Scientist: A tryptophan on a strand marks this site on a GntR family transcriptional regulator from Jiangellaceae.

The target is: MVEITTDDPRPPYVQIADDIRAQIDAGALKAGEKLPSGRELSTRYGVASMTVQRAMQLLRSEGRVVSWQGRGNFIADAGPEDSTDTAARIAWLEQAVRGLTERVDSLDARLGKADRG

The starting nanobody, numbered sequentially along its chain, is: QVQLQESGGGLVQAGGSLRLSCTASGRLPSNYIVGWFRQAPGKDREFVAAILLGAGVTDNAGSVKGRFTISRDNAKNTVYLQMNSLKPEDTAVYYCAAKPPGDSRIEEEYEYWGQGTQVTVSS

The two are predicted to dock like this:
Amino acid sequence: MVEITTDDPRPPYVQIADDIRAQIDAGALKAGEKLPSGRELSTRYGVASMTVQRAMQLLRSEGRVVSWQGRGNFIADAGPEDSTDTAARIAWLEQAVRGLTERVDSLDARLGKADRG
Amino acid sequence: QVQLQESGGGLVQAGGSLRLSCTASGRLPSNYIVGWFRQAPGKDREFVAAILLGAGVTDNAGSVKGRFTISRDNAKNTVYLQMNSLKPEDTAVYYCAAKPPGDSRIEEEYEYWGQGTQVTVSS
């Protein structure tokens, strides 16, 4: 896991999400694998627990992470991650976009009351 | 809107095996949990097993741990319950159900239910 810094123009929760996403894309985190607890991630990244929660929320909204209450956060299935098959990658992206569109629609409906942090 | 249909039930001798299938009429969200419940005559419906569709992580009731395996094939919109080393006390109607994220064992949170399939284990 990379060190989170204030010299980076990205907010800390974005830096965390980008790091986890990079580990997924590189195959270091595989589908079905359990992420460390929010407390453990807070310690490892040197950030407040709310910052980790924001990062997890972002990853969940992107379809990269799925949560099971009382059991933790898990890396979601993705299409063949290392596949060179363009059709398979497009189908995977279309599913991800559909999930993100649903999230954006939900946030748009709640916009004036939500703290986007 | 999503309909669940169980199949694979039937009569089997003790010690035998059955595989139940639960097919959804449409794709469920990847963060949904699919669970199996069962209800024996004169008893309350009880949790058997569940799977988190998007990650394949499972939860099994203690009474079936080591004997039953839940799995899924997302391409077919199907969840399976492999039941091995069956005992007469496994006799029940088995229900497939699906819920949004949360505790897999809270029956009241399941939004979609199948009609059930009878499993009878004879001695």

How do they meet?

Colleague: The structures and outcomes here are computed, not measured, and may be mistaken. That tryptophan, target W68, is surrounded by binder I33, A50, L52, V57, D59 and S104. Binder D59 and framework R72 form salt bridges with target R71 and D77, respectively.

Scientist: Do the binder swaps I33→W in CDR1, with A55→L and D59→Y in CDR2, raise, lower or preserve binding?

Colleague: They lower predicted binding sharply. I33 rested on target W68, A55 only grazed the target, and tyrosine lacks D59's charge. The variant has no reliable pose, so the cause is unclear.

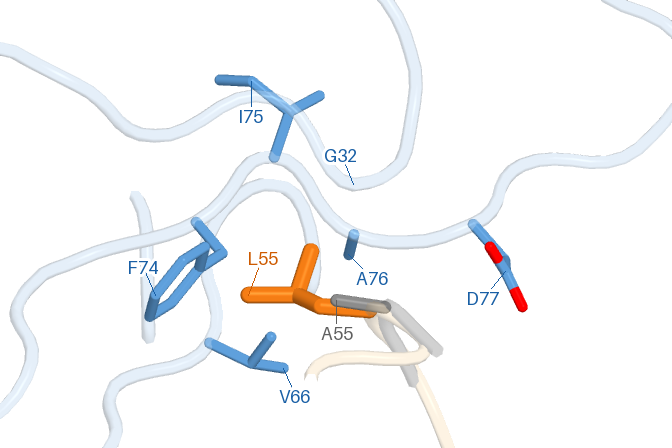
A55→L overlaid on the earlier pose near target V66, F74 and I75, with the old side chain gray, the new orange and target residues blue. Dashes in these pictures mark polar contacts in a single prediction; the text counts only contacts that most of the models share.

Scientist: Is R27→Y in CDR1, with L52→F and T58→V in CDR2, an improvement on the running best?

Colleague: No, a large predicted step backward. L52 lay against target V66 and W68, while the other two made little or no contact. Phenylalanine may fit poorly, but no dependable pose confirms that.

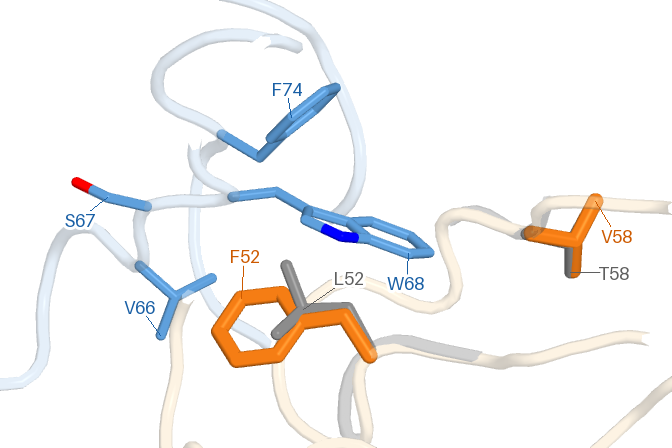
L52→F and T58→V overlaid on the earlier pose near target V66, W68 and F74.

Scientist: Would G54→Y in CDR2 strengthen the grip?

Colleague: No, the modelled grip weakens greatly. Glycine's backbone hydrogen-bonded to that of target D77. The variant's placement is uncertain, but a large ring may be hard to accommodate where backbones approach so closely.

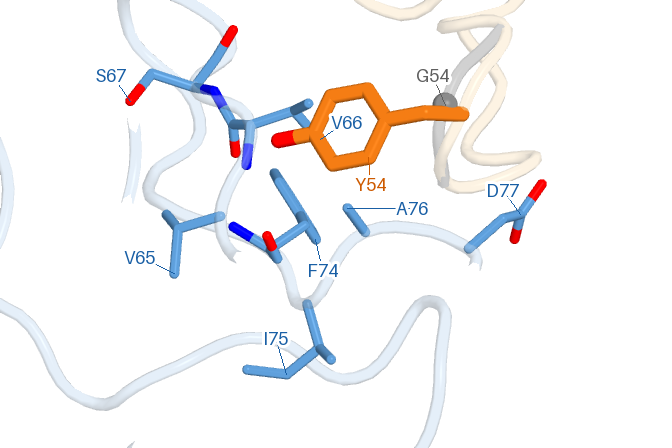
G54→Y overlaid on the earlier pose near target V66, A76 and D77.

Scientist: What do L52→V and A55→L, with S104→G in CDR3, do to binding?

Colleague: They lower it steeply in the prediction. Shortening L52 and S104 could remove packing around target W68, and leucine might crowd position 55. Without a trustworthy pose, these remain guesses.

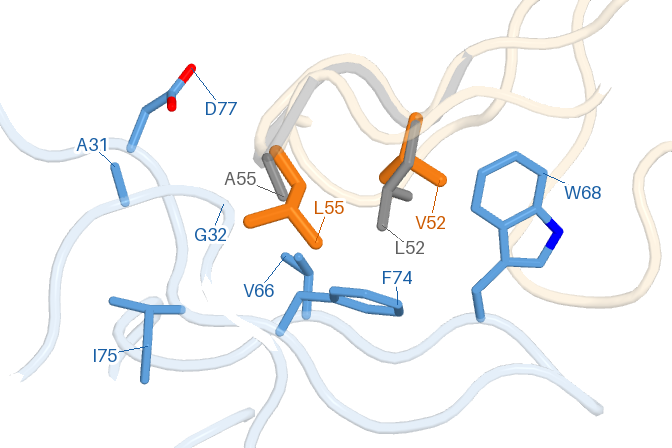
A55→L and L52→V overlaid on the earlier pose near target G32, V66, W68 and F74.

Scientist: Does L53→A with G54→N, plus D103→L in CDR3, beat the running best?

Colleague: No, it is predicted to be far worse. L53 only brushed target D77, and D103 target Q69. Disturbing G54's backbone bond is one possibility, but no clear pose emerges.

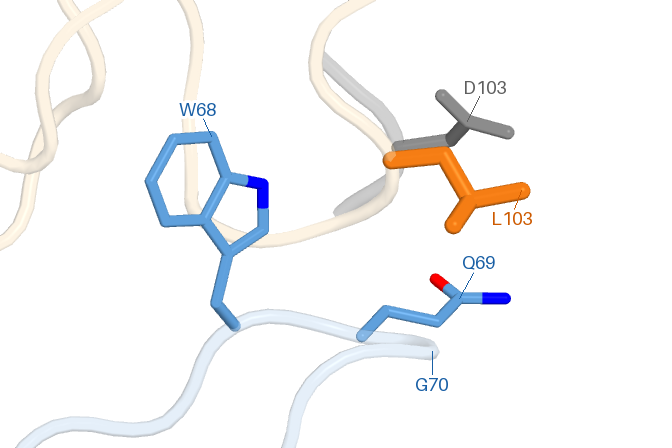
D103→L overlaid on the earlier pose near target W68, Q69 and G70.

Scientist: Would T58→V alone tighten the hold?

Colleague: No, predicted binding stays roughly where it was. Threonine skimmed target W68. With valine, a backbone hydrogen bond to target R71 appears, while binder A50 loses its packing on the tryptophan. These may cancel, and the swap is not kept.

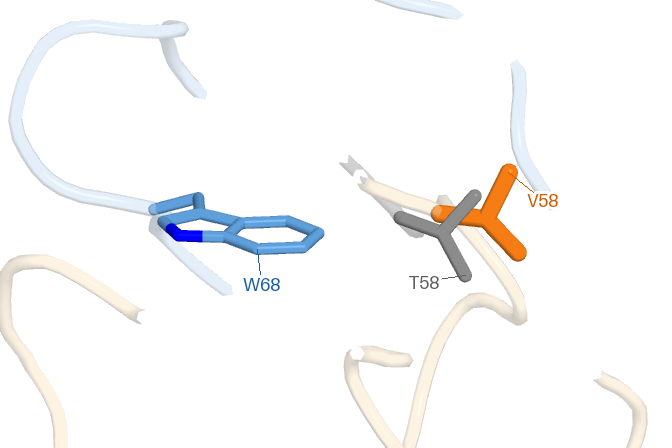
T58→V beside target W68.

Scientist: Does D59→G raise, lower or preserve binding?

Colleague: It lowers computed binding drastically. Aspartate lay against target W68 and paired with the positive R71, whereas glycine has no side chain for either job. No reliable pose remains, but this lone swap suggests the aspartate matters.

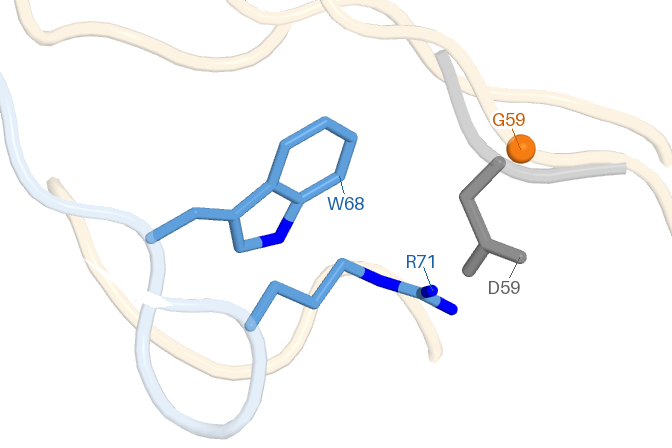
D59→G overlaid on the earlier pose near target W68 and R71.

Scientist: Is the variant with R27→G, L52→R and T58→Y an improvement?

Colleague: No, a major predicted setback. Arginine puts a charge where leucine met the hydrophobic target residues V66 and W68. That could be costly, though the pose is unresolved and three positions change together.

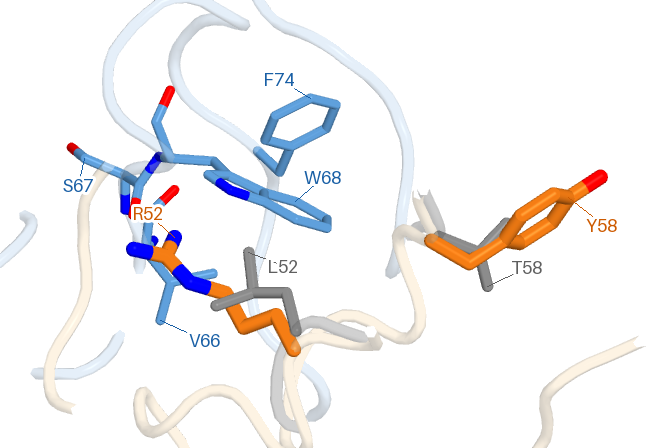
L52→R and T58→Y overlaid on the earlier pose near target V66, W68 and F74.

Scientist: Would G102→S in CDR3 strengthen the grip?

Colleague: Yes, it strengthens predicted binding. Serine keeps glycine's backbone hydrogen bond to target W68 and adds packing against target Q69, apparently filling unused space. This variant replaces the start as the running best.

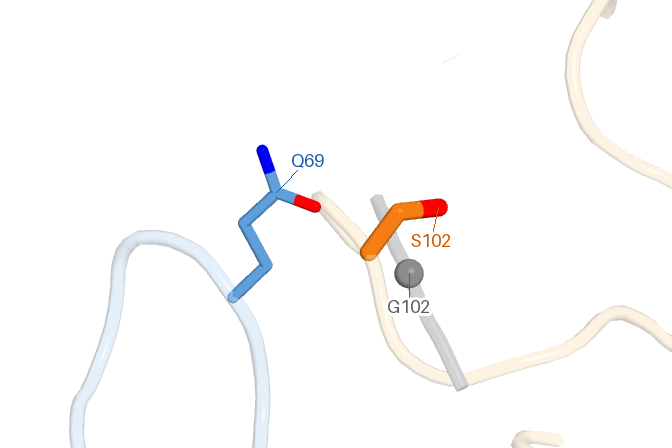
G102→S beside target Q69.

Scientist: Which way does binding move with G54→A, plus P101→A and S104→P in CDR3?

Colleague: It rises greatly in the prediction, and all three carry forward. A54 keeps the bond to target D77 and adds packing on target V66. P101 hardly touched the target, whereas A101 meets its W68 and bonds backbone to backbone with its Q69, perhaps using the amide hydrogen proline lacks. P104 extends serine's packing on target W68 to R71. Binder A50 and D59 lose their packing on the tryptophan, and no single swap can take the credit.

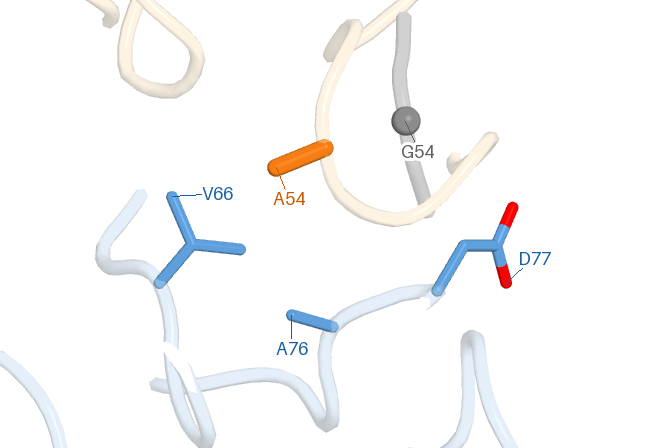
G54→A beside target V66, A76 and D77.

Scientist: Does P104→Y improve on that running best?

Colleague: No, it is a large computed step backward. Tyrosine still meets target W68 but trades packing on target R71 for a hydrogen bond. Binder A50 regains the tryptophan, and binder R105 no longer sits near that arginine's like charge, yet neither compensates. Proline's compact, rigid ring may be what counts.

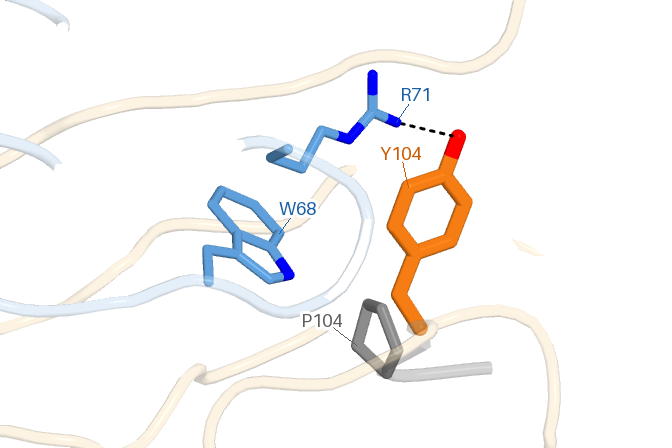
P104→Y beside target W68 and R71.

Scientist: Would S30→F in CDR1, A50→V in CDR2 and K99→G in CDR3 strengthen the hold?

Colleague: Yes, modelled binding strengthens, making this the running best. Serine grazed target V66, while phenylalanine lies across target G63, V66 and A76. Valine rests on target W68, which alanine scarcely reached. Position 99 has no steady contact either way. Extra hydrophobic burial is a plausible reason, though no swap is isolated.

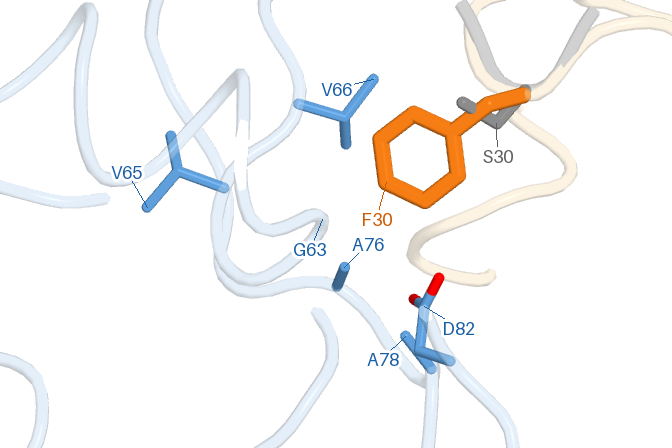
S30→F beside target G63, V66 and A76.

Scientist: Do A54→Y, V57→I and D59→N, all in CDR2, raise, lower or preserve binding?

Colleague: They lower predicted binding severely. Y54 keeps the bond to target D77 but loses packing on target V66, and neutral N59 gives up the salt bridge to target R71. I57 touches target G32, W68 and F74, as valine did. Binder A55 also loses a backbone bond to target G32. Any of these losses could contribute.

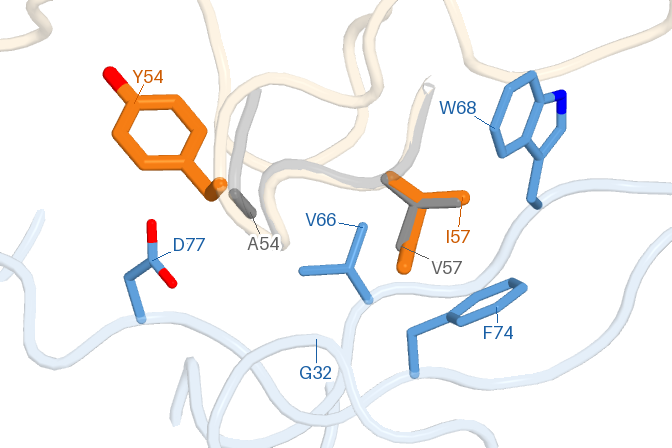
V57→I and A54→Y near target G32, V66, F74 and D77, with the old binder overlaid on the new pose.

Scientist: Is F30→A with D59→Y and A101→G an improvement?

Colleague: No, it is predicted to fall far behind. It removes the ring on target V66, the charge facing target R71 and a methyl near target W68. With no credible pose, their shares are unknown.

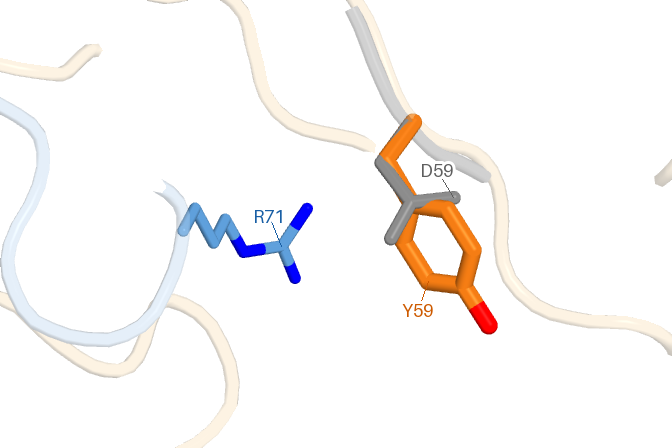
D59→Y overlaid on the earlier pose near target R71.

Scientist: Would V50→I, D59→L and P104→A strengthen the grip?

Colleague: No, the expected grip is much weaker. I50 still rests on target W68, but L59 loses the salt bridge to target R71, and A104 only brushes the tryptophan. Binder S102 also loses its packing on target Q69. The losses at 59 and 104 seem the likelier causes.

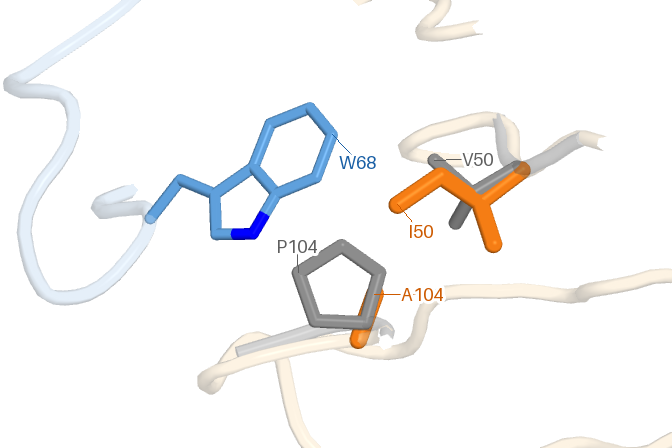
P104→A and V50→I near target W68, with the old binder overlaid on the new pose.

Scientist: How do L52→F, S102→G and P104→L affect binding?

Colleague: They lower computed binding greatly. F52 adds target S67 to leucine's contacts, but G102 stops packing on target Q69, and L104 on target R71. Binder F30 slips off target G63, and binder A101 loses its backbone bond, suggesting a wider shift in fit.

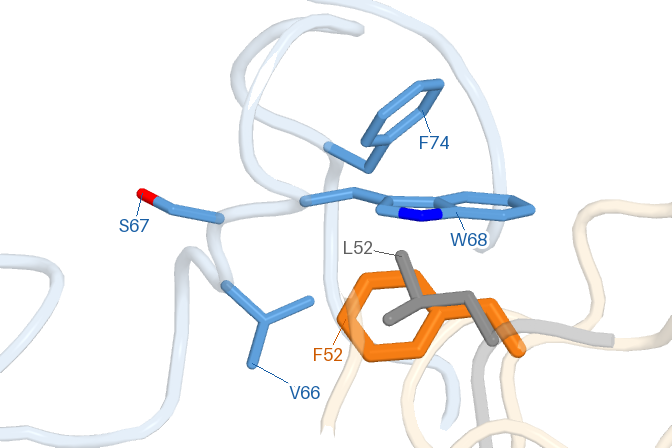
L52→F beside target V66, S67, W68 and F74.

Scientist: Which design is best overall?

Colleague: The one carrying S30→F, A50→V, G54→A, K99→G, P101→A, G102→S and S104→P. It is predicted to bind far better than the start, with a confidently modelled interface.

Its sequence is: QVQLQESGGGLVQAGGSLRLSCTASGRLPFNYIVGWFRQAPGKDREFVAVILLAAGVTDNAGSVKGRFTISRDNAKNTVYLQMNSLKPEDTAVYYCAAGPASDPRIEEEYEYWGQGTQVTVSS

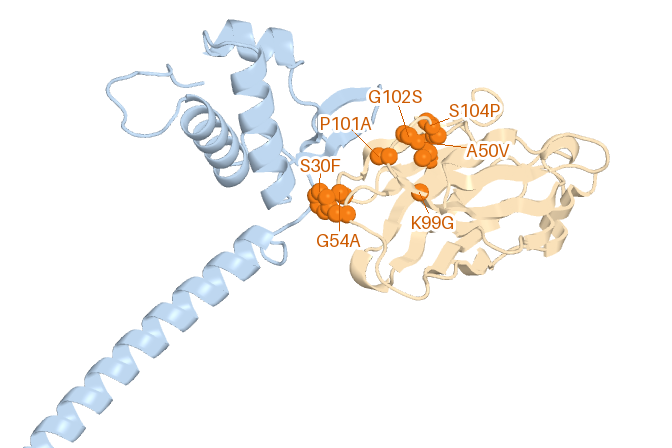
The final complex, with the target pale blue, the binder pale orange and side chains that differ from the start as orange spheres.

Scientist: So what does this target want from a binder?

Colleague: The predictions favor compact hydrophobic side chains around target W68: binder I33, V50, L52, V57, A101 and P104. They also favor an aromatic ring at binder 30 over target V66, serine at 102 against target Q69, and small residues at 54 and 55, whose backbones bond to target D77 and G32. Binder D59 and R72 supply opposite charges to target R71 and D77.

Single swaps argue against tyrosine at 54 or 104 and against stripping D59's side chain. Replacing L52 or enlarging A55 also looks unfavorable, though that evidence, like the support for several of the kept swaps, comes only from combined changes.